Side-chain replacements in a minibinder against Rabphilin-3A

The target was the RabBD domain of mouse Rabphilin-3A.

Target sequence: QRKQEELTDEEKEIINRVIARAEKMEAMEQERIGRLVDRLETMRKNVAGDGVNRCILCGEQLGMLGSACVVCEDCKKNVCTKCGVETSNNRPHPVWLCKICLEQREVWKRSGAWFFKG

Starting binder: SPELEYVIRVLKQLRYEVNLIVRFVRENNVDEEGKRYYKRVIFQMLIDAMWELESQFYDEVMEYMKGFLKEVLEILDN

A model of the two together, with the target as the first chain:
Amino acid sequence: QRKQEELTDEEKEIINRVIARAEKMEAMEQERIGRLVDRLETMRKNVAGDGVNRCILCGEQLGMLGSACVVCEDCKKNVCTKCGVETSNNRPHPVWLCKICLEQREVWKRSGAWFFKG
Amino acid sequence: SPELEYVIRVLKQLRYEVNLIVRFVRENNVDEEGKRYYKRVIFQMLIDAMWELESQFYDEVMEYMKGFLKEVLEILDN
């Protein structure tokens, strides 16, 4: 059985606005995802180090006689401070990500893959 | 913190807007094809919110979104 709709004119306008925005973003989605995936694949192909004694991305020697390094929070590999990015602005402990894992997080956020990541 | 407060505001606004769509769908006896359409809209709204929230609360927000989507789908499918 159908009830009388009680949405106000303001609420109906909100519904129309959010639907229009969602449709716009959906129409752009395939190109957005393709660009992100292509960029990530290129970065993975260009990996030059082992992430242990050499920066996972650029292959620069790390350690006492080499560059300072940080550990990527996501992949747990060592990266130099040029290929790593600090991601926390207000936390007591900054979190570092290598540029590949940073981009991977962007792909998950923009693609909706975060829903299926386990 | 100001970052956490912003995240909470965005999530509250998202929940409010999604619930308006859910009310519309339930109160207008939308058929199965229409339900699939509005589920797609809602999923896109969640994606858009994730994009807007560039936050270090990533894991917490992800769990909230998964739970919220489950709630919405259960309501729409019953």

All structures and outcomes here came from computed predictions, and no affinity was measured.

Round 1 changed the starting binder, the initial reference, from F to R at position 24 and V to E at position 41. Predicted binding went down sharply. Binder F24, on helix 1, had rested against target L7, and binder V41, on helix 2, against target I19. The variant could not be placed reliably on the target. Putting charges against these hydrophobic side chains was probably costly, though the two effects could not be separated.

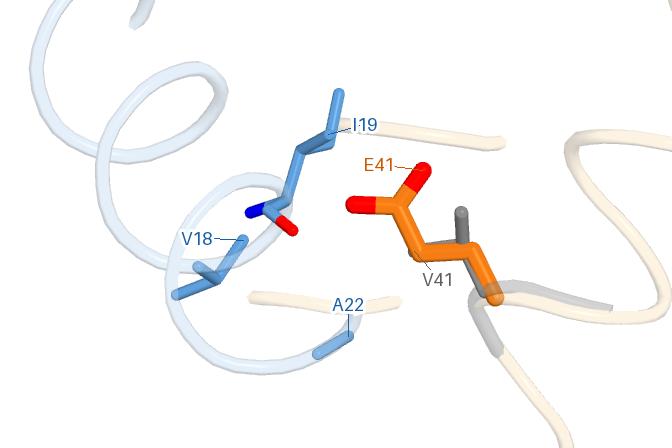
V to E at position 41, overlaid on the reference pose near target V18, I19 and A22, with the old side chain gray, the new one orange and target residues blue. Dashes in these pictures mark polar contacts in a single prediction; the discussion ignores those that don't recur across predictions.

Round 2 tried E to V at position 17 and N to Q at position 29, and the takeaway was that modeled binding deteriorated. Binder E17 had lain against target V18, while binder N29 sat in a loop without a lasting target contact. Valine might seem a natural partner for another valine, but no dependable pose emerged, so the contacts left the loss unexplained.

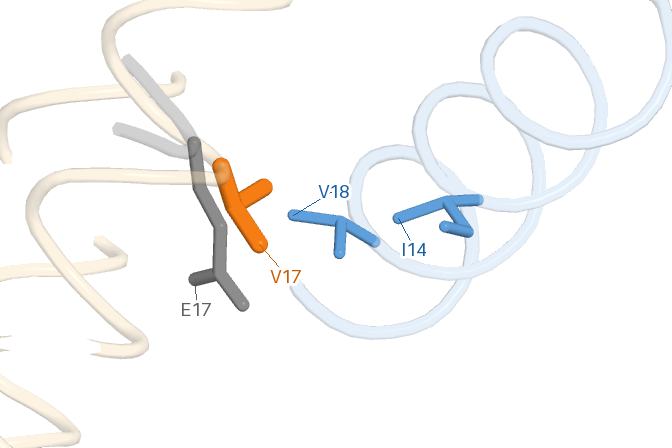
E to V at position 17, with target I14 and V18.

In round 3, the modeling suggested that V to W at position 41 greatly loosened binding relative to the reference. Valine had fitted against target I19, whereas the tryptophan variant had no convincing placement. Since tryptophan is also hydrophobic, the likely problem was too much bulk for the space.

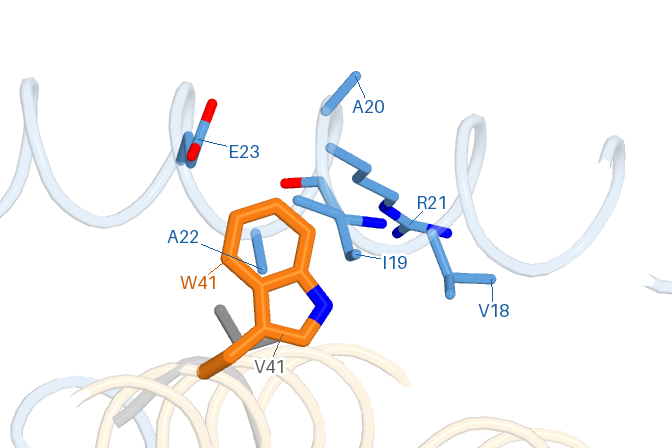
V to W at position 41, overlaid on the reference pose beside target V18, I19, A22 and E23.

Round 4 combined I to E at position 47 with K to Y at position 66, and predicted binding went down. Binder I47, on helix 2, had covered target G112, while binder K66, on helix 3, had only grazed target W114, F115 and K117. The new pose was uncertain. Glycine lets a partner approach the backbone closely, and burying a carboxylate there was a plausible cause, although the tyrosine may have contributed.

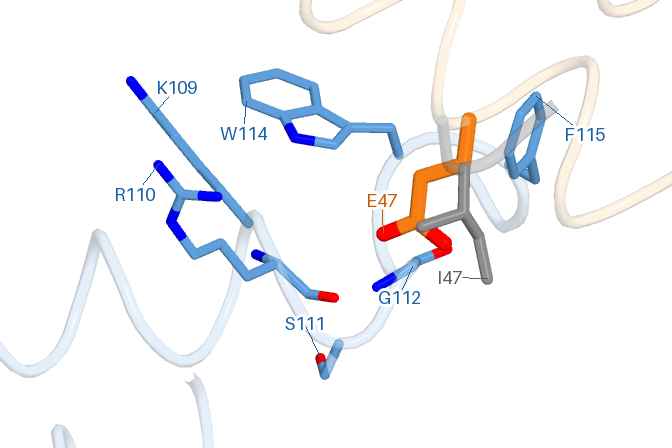
I to E at position 47, with target G112, W114 and F115.

For round 5, Q to F at position 44 and I to W at position 47, the upshot was poorer computed binding. Binder Q44 had nestled among target A22, M25 and E26, about a helical turn from where binder I47 met target G112. Two large rings may have crowded this face of helix 2, but the variant's placement was too doubtful to show it.

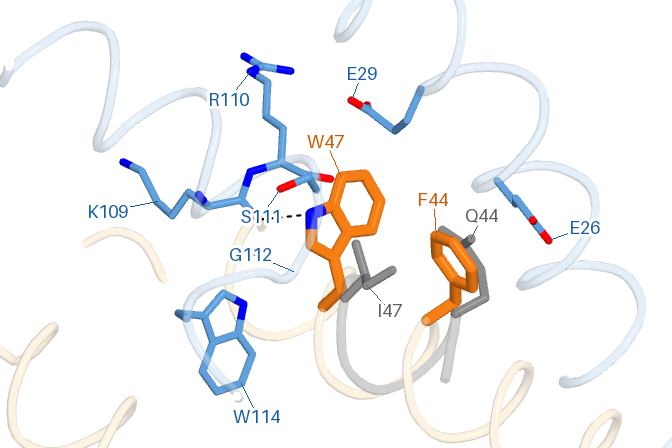
Q to F at position 44 and I to W at position 47, with target E26, E29, G112 and W114.

In round 6, the model indicated that F to Q at position 24 with I to E at position 47 loosened binding severely. The original side chains had given target L7 and G112 nonpolar partners, and the polar substitutes yielded no trustworthy pose. As in rounds 1 and 4, lost hydrophobic packing was a reasonable reading. The starting binder remained the reference.

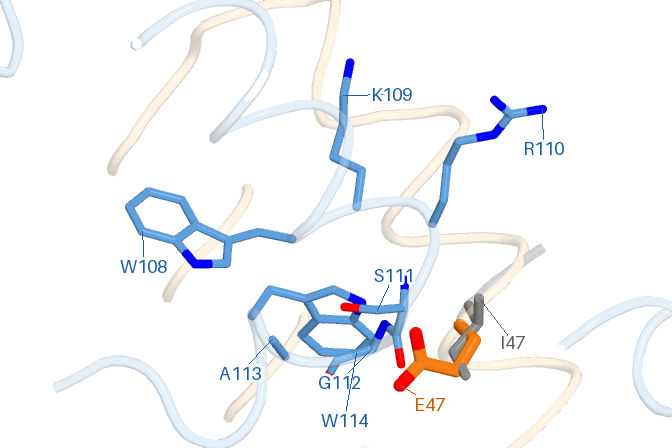
I to E at position 47, overlaid on the reference pose beside target W108 through W114.

Round 7 brought M to F at position 50 and Q to Y at position 56, and predicted binding went up. On helix 2, binder F50 kept the methionine's contact with target W114, perhaps matching the indole better with its rigid, flat ring. Binder Y56, in a loop, brushed target N90, where glutamine had made no steady contact. Nearby, binder W51 gained packing against target E106 and K109, and binder E54 formed a salt bridge to that lysine. Neither replacement could be credited alone, and both entered the new reference.

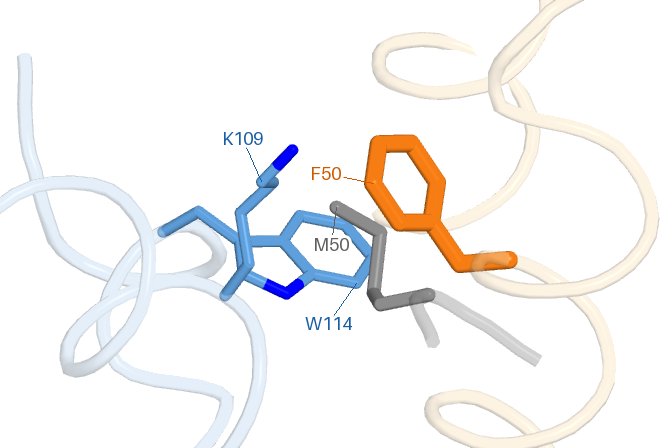
M to F at position 50, with target K109 and W114.

Round 8 tried E to I at position 27 and I to L at position 47, and the takeaway was improved binding in the model. Binder L47 retained target G112 and also reached target W114 and F115. Leucine branches farther from the backbone than isoleucine, which may have brought its methyl groups closer to those rings. Binder position 27, on helix 1, only skimmed the target loop around E5 and L7 before and after, and binder W51 lost target E106. The contacts pointed toward the leucine without isolating it, and both replacements were carried forward.

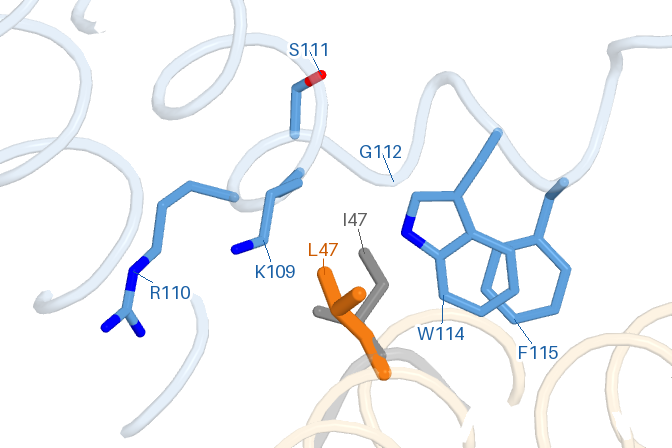
I to L at position 47, with target G112, W114 and F115.

In round 9, the modeling suggested that L to Y at position 20 and L to H at position 47 made binding far looser. Binder L20 had sat among target E11, I14 and I15, and binder L47 against target G112, W114 and F115. No reliable complex emerged. More polar, less pliable rings probably fitted poorly at one or both of these largely hydrophobic sites.

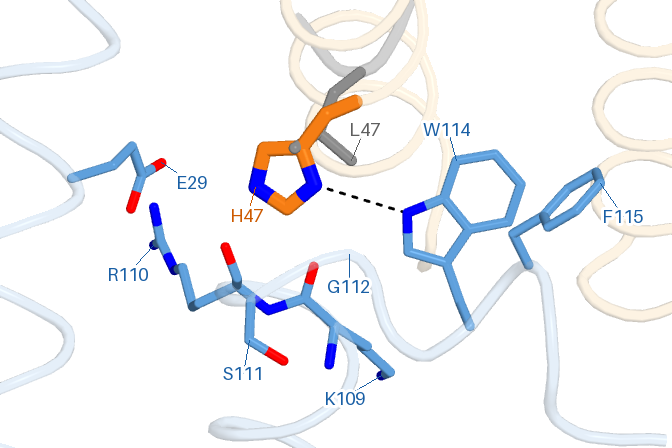
L to H at position 47, with target E29, G112, W114 and F115.

Round 10 was K to V at position 66, and predicted binding stayed about where it was. Binder K66 had by now been packing against target W114 and hydrogen bonding to the backbone of target K117. Valine gave up that bond but touched both target W114 and F115, apparently an even trade. The reference kept its lysine.

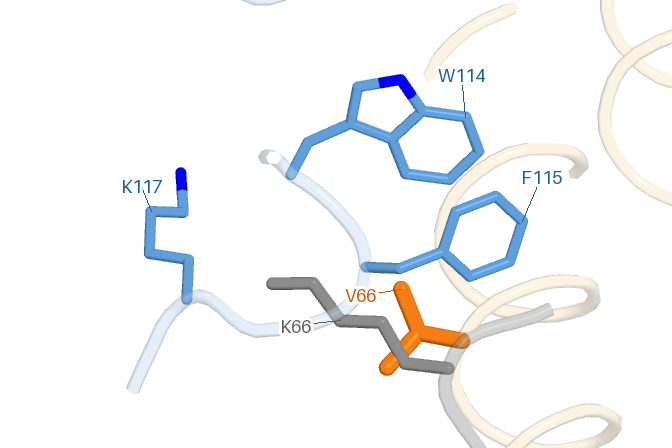
K to V at position 66, with target W114, F115 and K117.

For round 11, Y to G at position 37 and F to L at position 50, the upshot was that computed binding deteriorated. Binder Y37 had packed against target E23 and hydrogen bonded to it, and glycine did neither. Binder L50 still met target W114, but binder K66 lost its bond to the target K117 backbone. The missing tyrosine contacts, glycine's tendency to destabilize helices and the smaller side chain at position 50 could all have mattered.

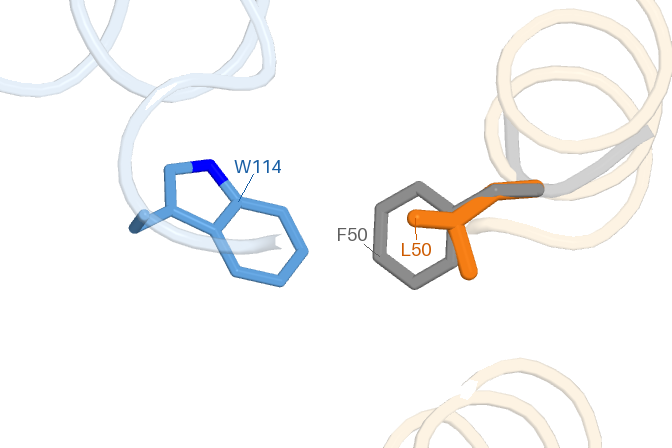
F to L at position 50, with target W114.

In round 12, the modeled complex suggested that F to W at position 50 with L to D at position 69 loosened binding. Binder W50 stayed against target W114. On helix 3, however, binder L69 had packed against target F115 and F116, whereas aspartate only grazed target F116 and K117. The bond from binder K66 to the target backbone disappeared again. A short, charged group probably suited the phenylalanines poorly, though the tryptophan could not be cleared of blame.

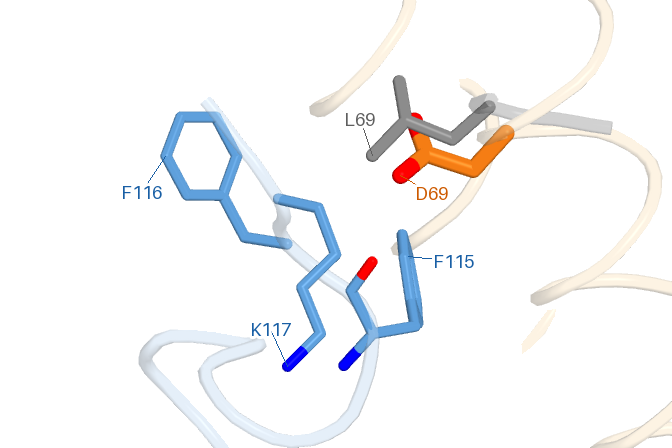
L to D at position 69, with target F115, F116 and K117.

Round 13 paired Y to L at position 16 with R to W at position 40, and predicted binding fell. Binder Y16 had reached target I14, while leucine found no steady partner. Binder W40 lay against target E23 and E26 but could not reproduce the arginine's salt bridge to E26. Elsewhere, binder F24 gained target I15 and binder Q44 lost target M25. The added packing seemingly did not repay the lost reach and charge pairing.

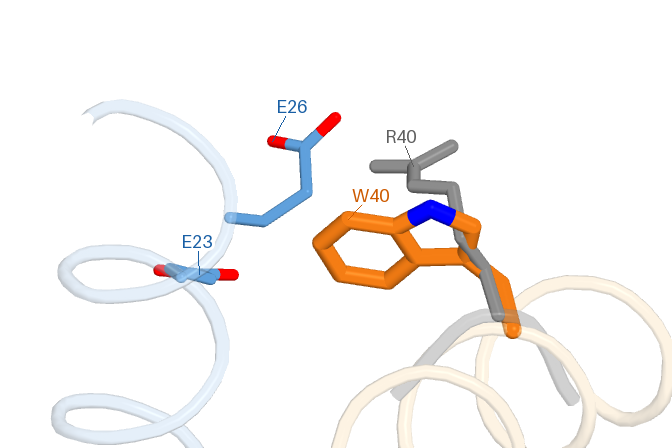
R to W at position 40, with target E23 and E26.

Round 14 tried W to L at position 51, and the takeaway was a large improvement in predicted binding. On helix 2, binder W51 had contacted target K109 and R110, and leucine kept only K109. Binder F50 and E54 both gained packing against that lysine, while binder Q44 lost target M25. Removing the bulky indole may have let its neighbors settle closer to the target. This single replacement accounted for the gain, and the variant became the reference.

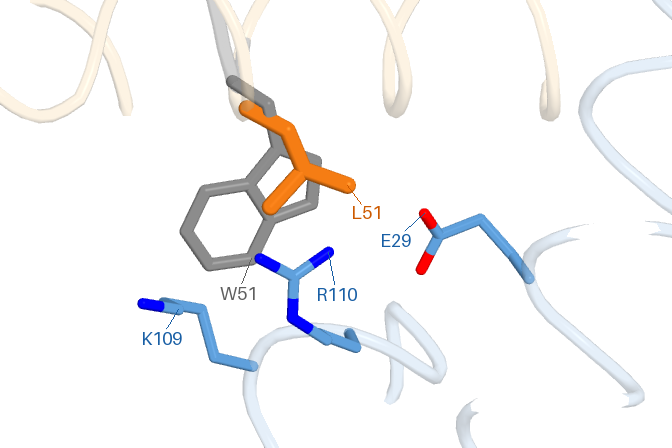
W to L at position 51, with target E29, K109 and R110.

In round 15, the modeled complex indicated that M to Y at position 65 weakened binding. Binder M65, on helix 3, had spanned target W114 and F115. Tyrosine held only F115, and binder K66 also came away from target W114. A flexible methionine presumably followed the contour of these rings better than a stiff phenol did.

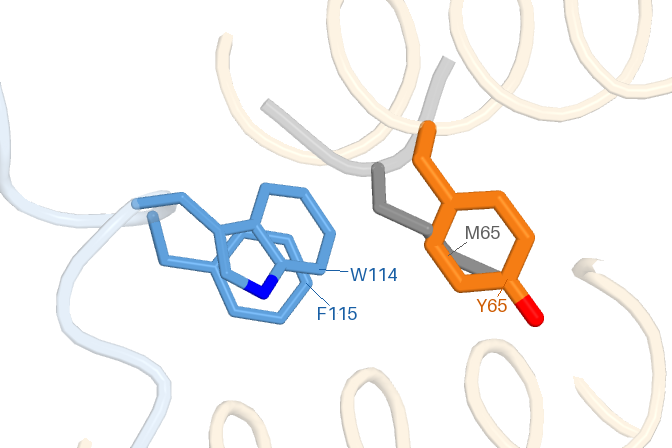
M to Y at position 65, with target W114 and F115.

Round 16 combined E to S at position 54 with I to E at position 75, and computed binding more or less stayed put. Binder E54 had packed against target K109 and formed a salt bridge with it, whereas serine merely brushed target N90 and K109. Binder position 75 made no lasting target contact in either form. Binder L51 picked up target R110, which may have compensated, or the salt bridge may have been worth little. Neither replacement was kept.

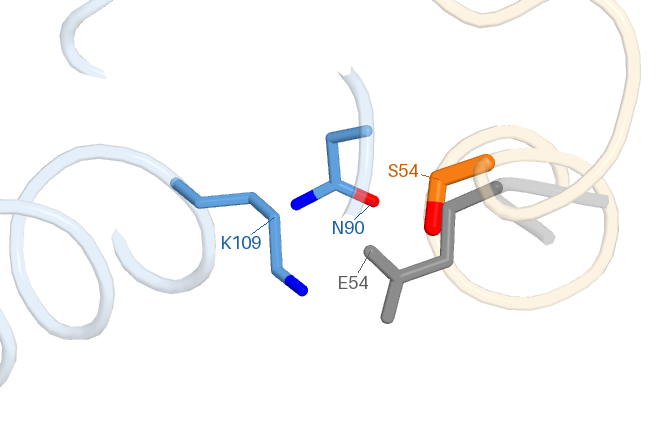
E to S at position 54, with target N90 and K109.

For round 17, F to I at position 24 and M to I at position 62, the upshot was poorer predicted binding. Binder I24 retained target L7 and added target I15. Binder M62 had touched target W108 and W114, but isoleucine reached only the latter. Binder Y38 also lost target I19, and binder L47 lost target G112 and F115, suggesting that one or both replacements shifted how the helices sat.

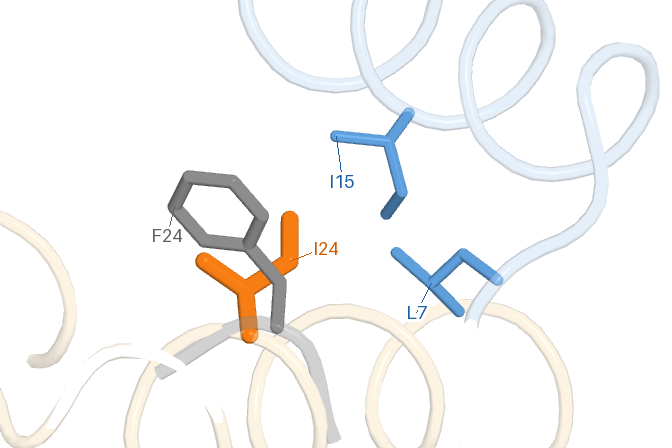
F to I at position 24, with target L7 and I15.

The best design overall was the round 14 variant, which had a confidently modeled interface and ranked far above the start in predicted binding. It carried E to I at position 27, I to L at position 47, M to F at position 50, W to L at position 51 and Q to Y at position 56.

Final binder: SPELEYVIRVLKQLRYEVNLIVRFVRINNVDEEGKRYYKRVIFQMLLDAFLELESYFYDEVMEYMKGFLKEVLEILDN

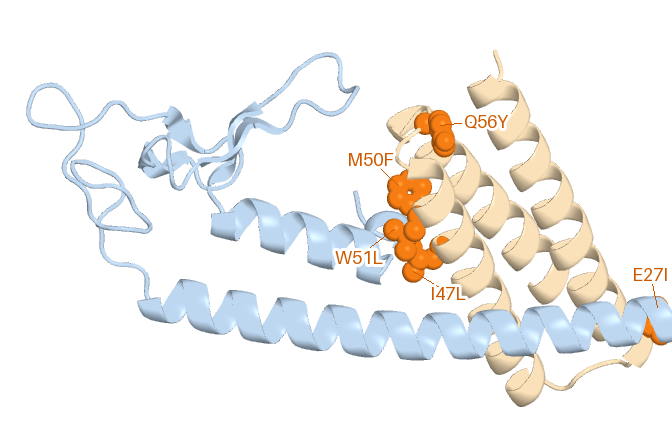
The whole final complex, with the target pale blue, the binder pale orange and the side chains that differ from the start as orange spheres.

Taken together, the predictions favored well-fitted hydrophobic side chains on two target surfaces. One ran from target L7 along the helix bearing I14, I15, V18 and I19, and was covered by binder Y16, L20, I21, F24, Y38, V41 and M45. Here the models preferred a small nonpolar residue at position 41 and, on the weaker evidence of paired replacements, leucine at 20 and phenylalanine at 24. Polar partners bordered this strip, with binder E17, R23 and R40 forming salt bridges to target R21, E11 and E26 respectively, and binder Y37 hydrogen bonding to target E23.

The other surface comprised target W108, K109, G112, W114, F115 and F116. Alongside binder F43 and L46, the predictions favored leucine at 47, 51 and 69, phenylalanine at 50 and flexible methionines at 62 and 65. Of these preferences, only those at 51 and 65 were tested in isolation. Binder positions 54, 66 and 75 tolerated the replacements tried.

The clearest things to avoid in the models were oversized rings, namely tryptophan at binder position 41 or 51 and tyrosine at 65. The paired rounds also argued against charged or polar groups at binder positions 20, 24, 41, 47 and 69, and against giving up the polar contacts at 37 and 40.